Substitutions in an antibody Fv against a DUF3887 domain-containing protein

The starting design is an antibody Fv modelled against a DUF3887 domain-containing protein from Cyanophyceae. Its VH loops lie mostly along the target's helices, its VL loops rest on the strands, and CDR-H3 reaches both.

Target sequence: MKSTPSNQPEQSVQKTFTNLINALEQNNYTNFISQGNPAFKEGLTKQIFTHVSEQLAPRLKKGYSSVFLTKLNQQGYQVYLWKLSFKDGSDDIVARLSLKDAKVAGFWLN

Starting design: VH: QVQLVQSGAEVKKPGASVKVSCKAFGYTITTSYIHWVRQAPGQGLEWVGWINPQTGDTNYAQKFQGRVTMTRDTSISTAYMELSRLRSDDTAVYYCARELFLYGFLDIWGQGTMVTVSS VL: DIQMTQSPSSVSASVGDRVTIACRASESIFKVLNWYQQRPGKAPQLLIYAASNLQSGVPSRFSGSGSGTDFTLTINSLQPEDFATYYCQQALTFSWTFGGGTKLEIK

Co-folded model of the target and the binder:
């Protein structure tokens, strides 16, 4: 059998990603950090989360789709990438989710 | 106004260490990573690493592992980079720059600190 | 590490010209690429993030494009203040890397 990259991440990872996006859409800081490791929870303030959520939530609410791009192994972290596309025609975003020991260690939106 | 203000120029001999400071104004330093980027005279930009001032966590470029130490003092909104066992090819301008959490780019840069290593 | 290669290393152009600068990644970085402008004697400044998004305050004559491994920065109608060195930078991996830079000289 040839080794082929999966078109989908593990179901638990996909659920974690969906929960993070839903928390951003609903401006729910507590839920956003809930699956984070201690460093993630300490490093991401409510002020920064709220700013990003306020910029992103209107676009998410008008409709979006996500496409899994790839998984990377980096320094013991598992890093997962999705493309977010928006119904309002605004630019795509690459979302990057970093996991270690099944906890969120980082999340980036570009 | 949001800005990063760095310590002044340094002249060092080979084998010494240098510690550059980067003080944040107009925002809370613990809301960002602080990256360090250097530029040798006439050369391009080279990433040195970052620190998370909230947690003290760091990530260094492999080239600098074992010689660089990044620290912070959040009570004075300041990050530091110390480079040890200096050699002449460490002569460069050292910049600090911020990456707000969730972003992925350096939106505010310090003015740079020239470090000259010569005998 | 992901290597970033810029071309050309330098370019001379006149005010009003259109200039294109290329950046290539050694492996796919999707759209996780930033462009910085550095004027002589100054710190770099963010110009474009995520390949194509202009940072606040950047004139519309600047544009970015590309995905995967090949990216371009375009300046339409070059102005005297655009004399600078331009750097691309990947932010996909934990170890960030910059391109070697492209020096834009105004004739």
């Amino acid at each position: 059998m040839k080794s082929t990259p999966s078109n989908q991440p593990e179901q638990s990872v996909q659920k974690t990603f969906t929960n993070l996006i839903n928390a951003l859409e609903q401006n729910n800081y507590t839920n956003f950090i809930s699956q984070g490791n201690p460093a993630f929870k300490e490093g991401l303030t409510k002020q920064i989360f709220t700013h990003v959520s306020e910029q992103l939530a209107p676009r998410l609410k008008k409709g979006y789709s996500s496409v899994f791009l790839t998984k990377l192994n980096q320094q013991g972290y598992q890093v997962y990438l999705w493309k977010l596309s928006f119904k309002d025609g605004s630019d795509d975003i690459v979302a990057r989710l970093s996991l270690k020991d099944a906890k969120v260690a980082g999340f980036w939106l570009n | 106004q949001v800005q990063l203000v760095q310590s002044g120029a340094e002249v060092k001999k080979p084998g010494a260490s240098v510690k550059v400071s980067c003080k944040a104004f107009g925002y809370t330093i613990t809301t960002s990573y602080i990256h360090w980027v250097r530029q040798a005279p006439g050369q391009g930009l080279e990433w040195v690493g970052w620190i998370n001032p909230q947690t003290g966590d760091t990530n260094y470029a492999q080239k600098f592992q074992g010689r660089v130490t990044m620290t912070r003092d959040t009570s004075i909104s300041t990050a530091y980079m110390e480079l040890s066992r200096l050699r002449s090819d460490d002569t460069a301008v050292y910049y600090c720059a911020r990456e707000l959490f969730l972003y992925g780019f350096l939106d505010i840069w310090g003015q740079g600190t020239m470090v000259t290593v010569s005998s | 590490d992901i290597q970033m290669t810029q071309s050309p290393s330098s370019v001379s152009a006149s005010v009003g010209d259109r200039v294109t600068i290329a950046c290539r990644a050694s492996e796919s970085i999707f759209k996780v690429l930033n462009w910085y402008q550095q004027r002589p004697g100054k710190a770099p400044q963010l110009l474009i993030y995520a390949a194509s998004n202009l940072q606040s305050g950047v004139p519309s004559r600047f544009s970015g494009s590309g995905s995967g491994t090949d990216f371009t920065l375009t300046i339409n109608s070059l102005q005297p203040e655009d004399f600078a060195t331009y750097y691309c930078q990947q932010a996909l991996t934990f170890s960030w890397t910059f391109g070697g830079g492209t020096k834009l000289e105004i004739k």

Residues are numbered sequentially along each chain, without an antibody numbering scheme. Binder residues are marked VH or VL, and all others belong to the target. Every structure described here, and every gain, loss or tie in binding, is a computational estimate rather than a measurement. Each variant is built on, and compared with, the template: the best design so far, initially the starting design.

1. Does VH Leu102→Asn compromise binding relative to the template? Yes, the predicted loss is large. In CDR-H3, the leucine lies against the target's Leu44, Val52 and Phe107, and its backbone hydrogen-bonds to the backbone of Leu109. With asparagine, the complex cannot be modelled reliably. A loop, a helix and a strand bring nonpolar side chains together here, so a polar amide would probably give up its water without finding new hydrogen-bond partners.

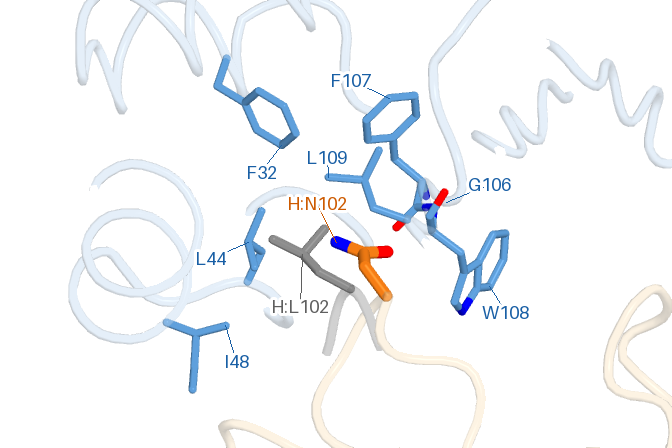
VH Leu102→Asn laid onto the template's pose, with the old side chain in gray, the new one in orange, and target residues including Leu44, Phe107 and Leu109 in blue. Each close-up shows one of several predicted models, with close polar atoms joined by dashes; the discussion ignores those that don't recur across predictions.

2. Is VL Ala91→Tyr worth making? Probably not, as binding is predicted to fall sharply. This CDR-L3 alanine uses its backbone to hydrogen-bond with Arg96 on a target strand. The tyrosine variant has no dependable pose from which to read contacts. A reasonable inference is that the backbone can approach the arginine because the side chain is small, and that a phenol ring lacks room.

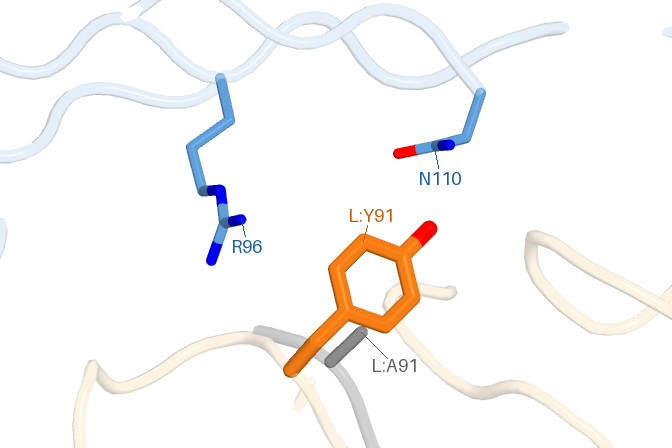
VL Ala91→Tyr beside the target's Arg96 and Asn110.

3. Would the VL Ala91→Gln variant bind less well than the template? Yes, it is predicted to, though the drop is smaller than with tyrosine. The placement is again uncertain, so the fate of the backbone bond to Arg96 is unknown. Glutamine is slimmer and more flexible than tyrosine but still much larger than alanine, and both results fit a position with little space to spare.

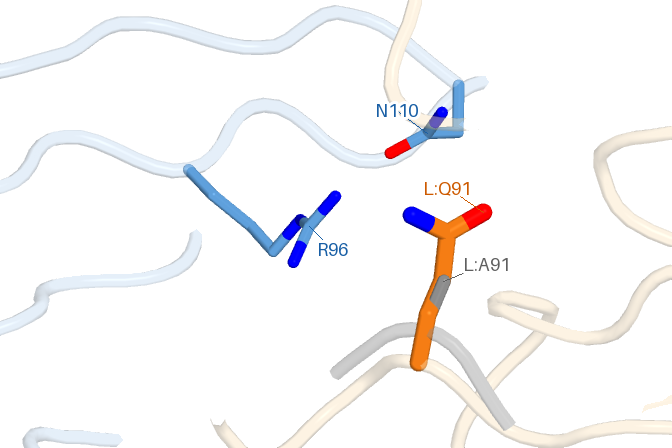
VL Ala91→Gln beside the target's Arg96 and Asn110.

4. Does VL Ala50→Tyr weaken binding relative to the template? Yes, the computed binding is far poorer. The CDR-L2 alanine sits against Asn110, the last residue of the target, whereas the variant settles into no convincing arrangement. Where a methyl group already reaches the target, an aromatic ring probably pushes the two surfaces apart.

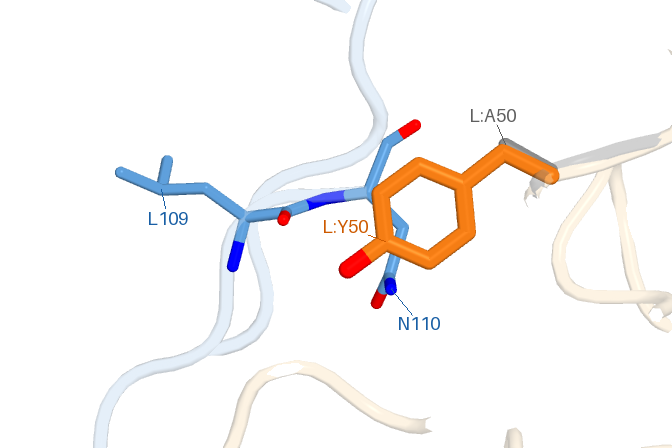
VL Ala50→Tyr laid onto the template's pose, near the target's Leu109 and Asn110.

5. Is it worth combining VL Lys31→Leu with VL Phe94→Asn? Probably not; a steep fall in binding is expected. VL Lys31, in CDR-L1, only grazes Val94. VL Phe94, in CDR-L3, nestles among Gln75, Tyr77, Val79 and Trp108 and makes a backbone hydrogen bond to Gln74. No trustworthy pose emerges for the variant. Losing the well-surrounded ring seems the likelier cause, but neither substitution is tested alone.

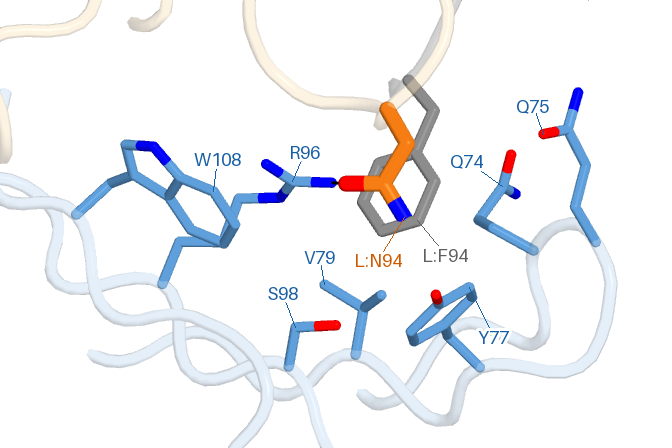
VL Phe94→Asn among the target's Gln74, Gln75, Tyr77, Val79 and Trp108.

6. Would a variant with VH Gln54→Met and VH Thr55→Asp bind less well than the template? No, it is predicted to bind far better, and it becomes the template. Both CDR-H2 positions face a target helix. The glutamine touches Glu42 and Gly43 and hydrogen-bonds to the Glu42 backbone, while methionine gives up that bond and lies along Ala39 and Glu42. Aspartate keeps threonine's contact with Ala39. Elsewhere, VH Tyr33 gains contact with Trp108, VH Asp57 hydrogen-bonds to Tyr77, and Ile48 meets VH Leu100 in place of VH Thr31. The hydrogen bonds from VH Leu102 to Leu109 and from VH Tyr103 to His51 disappear. Methionine's flexible, nonpolar chain may suit the helix surface, and the scattered changes suggest that VH settles differently, but the credit belongs to the pair.

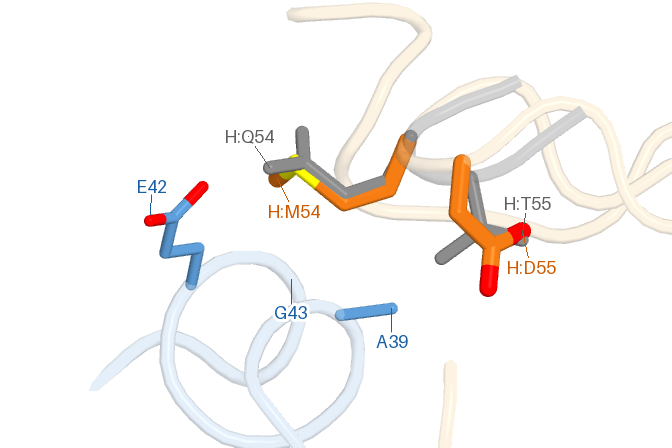
VH Gln54→Met and VH Thr55→Asp by the target's Ala39, Glu42 and Gly43, with the previous binder laid onto the new pose.

7. Does VH Thr28→Lys compromise binding relative to the template? No, it is a predicted improvement, and the lysine is carried forward. Neither side chain at this CDR-H1 position keeps a lasting contact with the target, so the contacts do not explain the gain. An effect on loop shape or long-range electrostatics is possible.

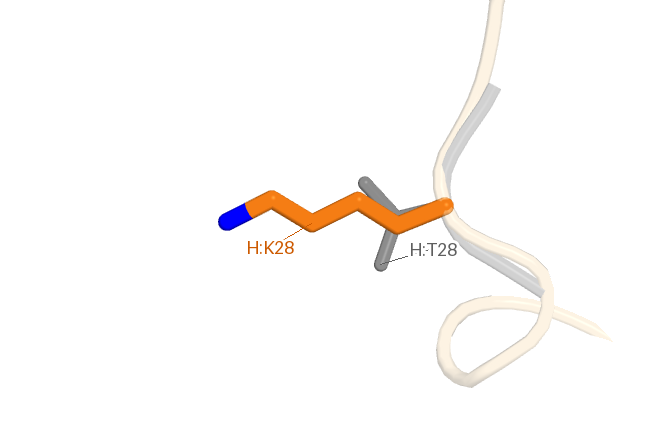
VH Thr28→Lys, with no target residue near enough to be drawn.

8. Is VH Leu102→Arg a worthwhile substitution? Probably not, since predicted binding drops a long way. In the current template, the leucine touches Phe32 as well as Leu44, Val52 and Phe107. The arginine variant cannot be placed on the target with confidence. Burying a charge among these residues should be costly, and the result with asparagine likewise suggests that this patch needs a hydrophobic partner.

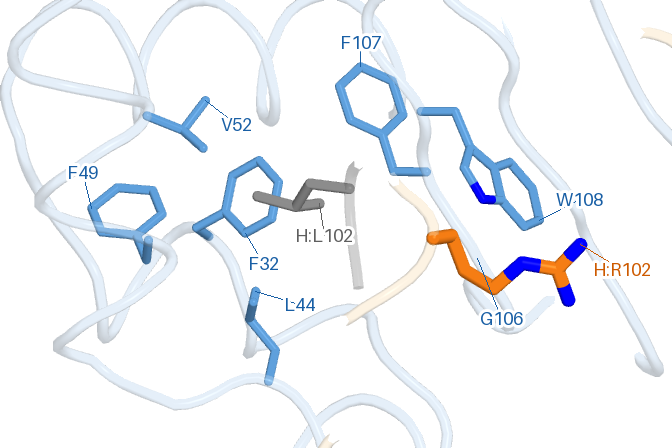
VH Leu102→Arg laid onto the template's pose, among the target's Phe32, Leu44, Val52 and Phe107.

9. Would a variant with VH Gly104→Tyr and VL Leu92→Phe bind less well than the template? Yes, far less well by prediction. The CDR-H3 glycine lightly brushes Arg96, Trp108 and Asn110, and the backbone of the CDR-L3 leucine hydrogen-bonds to Arg96. The variant's pose is too uncertain to interpret. Two new rings near the same arginine may overcrowd it, although their separate effects are unknown.

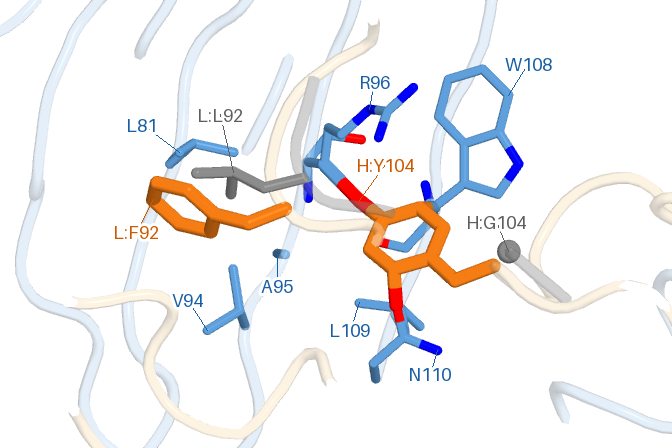
VH Gly104→Tyr and VL Leu92→Phe near the target's Leu81, Arg96, Trp108 and Asn110.

10. Does VH Gly104→Glu impair binding relative to the template? Yes, the modelled loss is severe. Where glycine scarcely meets the target, glutamate forms a salt bridge with Arg96, presses against Trp108 and Asn110, and hydrogen-bonds to Asn110. Other contacts shift too: the backbone bond of VH Tyr103 moves from Asn110 to Trp108, VL Phe30 trades Val94 for Thr70, VL Leu92 picks up Leu72, and VL Lys31 loses a salt bridge with Asp91. The contacts alone do not account for so large a loss. The position may need glycine's small size or backbone freedom, which would also fit the variant with tyrosine here. A new salt bridge does not necessarily repay the cost of making room for it.

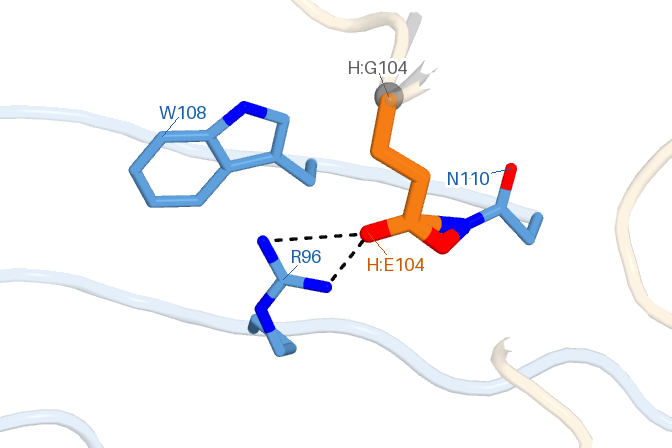
VH Gly104→Glu with the target's Arg96, Trp108 and Asn110.

11. Is VH Asn59→Arg worth adopting? Probably not; binding is predicted to fall. The CDR-H2 asparagine touches and hydrogen-bonds to Gln75 in a target loop. Arginine does the same with both Gln75 and Tyr77, but it also brings a positive charge close to the target's Lys100. That repulsion plausibly outweighs the added contacts.

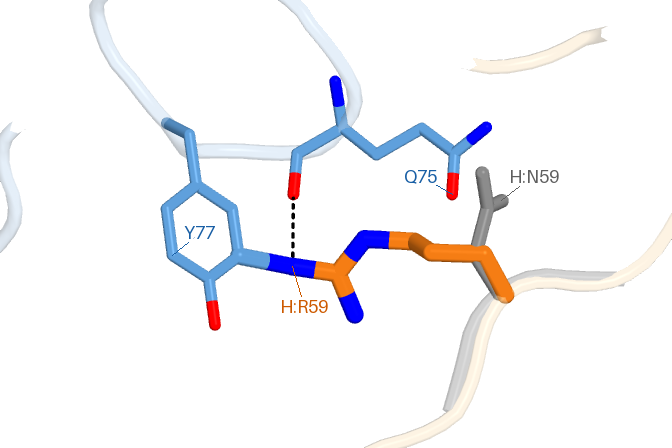
VH Asn59→Arg with the target's Gln75 and Tyr77.

12. Would the VH Phe101→Tyr variant bind less well than the template? No, it is expected to bind better, and it takes over as the template. The CDR-H3 phenylalanine rests on Gly43 and Leu44, where a target helix runs into a loop. Tyrosine keeps both contacts and also reaches Phe40, while VH Tyr33 loses touch with Trp108. The benefit probably comes from preserving the flat ring while extending its reach, as no hydrogen bond to the target is seen for the new hydroxyl.

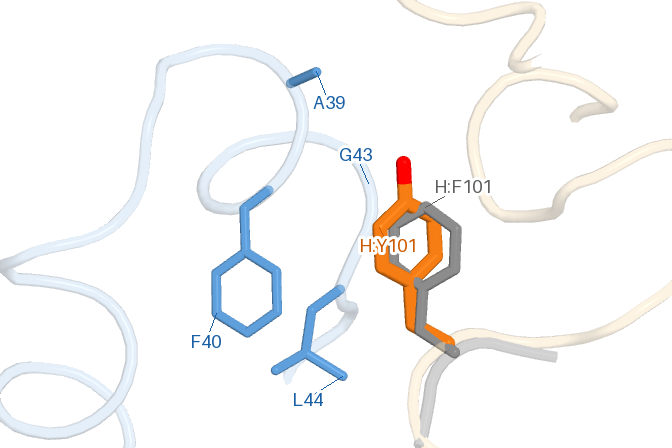
VH Phe101→Tyr against the target's Ala39, Phe40, Gly43 and Leu44.

13. Do VH Asp57→Thr and VL Phe94→Arg together compromise binding? Yes, the prediction is weaker than for the template. In CDR-H2, the aspartate hydrogen-bonds to Tyr77 and forms a salt bridge with Lys100, whereas threonine holds no stable contact. In VL, arginine retains the backbone bond to Gln74 and the packing against Gln74 and Tyr77. It adds a hydrogen bond to Gln75 but no longer meets Val79. The lost charge pair, the lost nonpolar contact or both could be responsible.

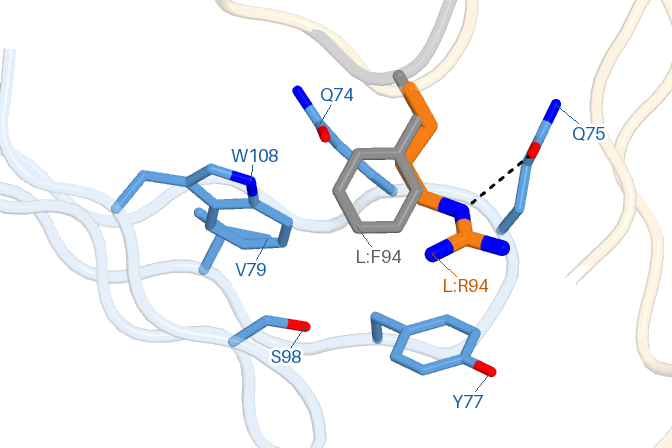
VL Phe94→Arg among the target's Gln74, Gln75, Tyr77 and Val79.

14. Is it worth pairing VL Val32→Leu with VL Thr93→Leu? Not for binding, where little or no change is expected, so the template stays. The CDR-L1 leucine keeps valine's contacts with Val94 and Asn110 and adds Arg96. The CDR-L3 leucine leans on Gln74 just as threonine does. Farther off, VH Tyr33 regains Trp108, VL Lys31 hydrogen-bonds to the backbone of Asp92, and VH Leu100 leaves Ile48. The two positions appear to tolerate somewhat larger side chains, at least together, without profiting from them.

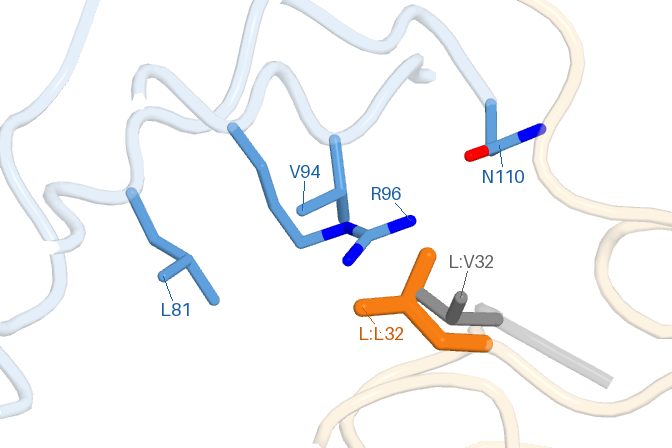
VL Val32→Leu near the target's Leu81, Val94, Arg96 and Asn110.

15. Would the VH Tyr101→Thr variant bind less well than the template? Yes, its computed binding is weaker. Threonine still touches Leu44 and hydrogen-bonds to the backbone of Gly43, but it lacks tyrosine's packing against Phe40 and Gly43. VH Tyr33 returns to Trp108, and the backbone of VH Thr58 bonds to Gln75, apparently without making up the difference. Taken together, phenylalanine, tyrosine and threonine suggest that covering the end of this helix matters more than hydrogen-bonding to it.

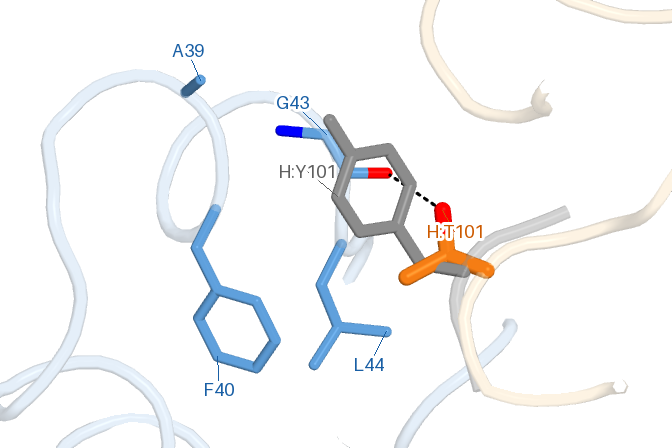
VH Tyr101→Thr against the target's Ala39, Phe40, Gly43 and Leu44.

The highest-ranked design is variant 12, which carries VH Thr28→Lys, VH Gln54→Met, VH Thr55→Asp and VH Phe101→Tyr with VL unchanged. It is predicted to bind far better than the starting design, and its interface is modelled with confidence.

Final design: VH: QVQLVQSGAEVKKPGASVKVSCKAFGYKITTSYIHWVRQAPGQGLEWVGWINPMDGDTNYAQKFQGRVTMTRDTSISTAYMELSRLRSDDTAVYYCARELYLYGFLDIWGQGTMVTVSS VL: DIQMTQSPSSVSASVGDRVTIACRASESIFKVLNWYQQRPGKAPQLLIYAASNLQSGVPSRFSGSGSGTDFTLTINSLQPEDFATYYCQQALTFSWTFGGGTKLEIK

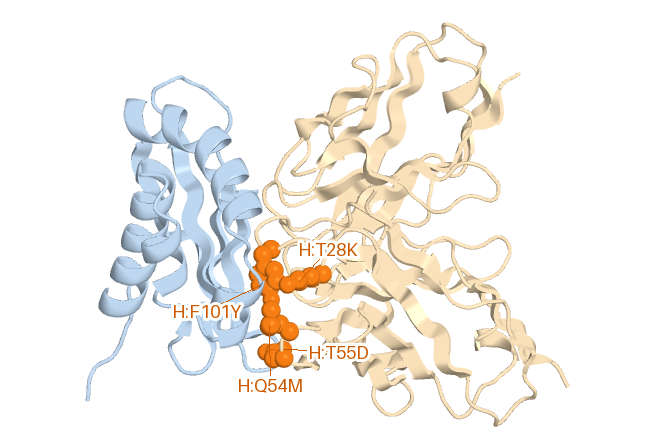
The whole final complex, with the target in pale blue, the binder in pale orange, and the side chains that differ from the starting design as orange spheres.

Against this target, the predictions favor a CDR-H3 that offers a hydrophobic side chain, VH Leu102, to Phe32, Leu44, Val52 and Phe107, and an aromatic ring, preferably VH Tyr101, to Phe40, Gly43 and Leu44. In CDR-H2, they favor VH Met54 and VH Asp55 as a pair along the helix bearing Ala39 and Glu42. They also prefer VH Lys28, for no reason evident in the contacts. The acidic VH Asp57 opposite Lys100 and the aromatic VL Phe94 against Tyr77 and Val79 look worth keeping, though that evidence comes only from double substitutions.

Near Arg96 and Asn110 on the strands, the predictions favor small residues that allow a close approach: VH Gly104, VL Ala50 and VL Ala91. They argue against enlarging those residues, even to gain a salt bridge, against polar or charged replacements for VH Leu102, and against a positive charge in place of VH Asn59, close to the target's Lys100.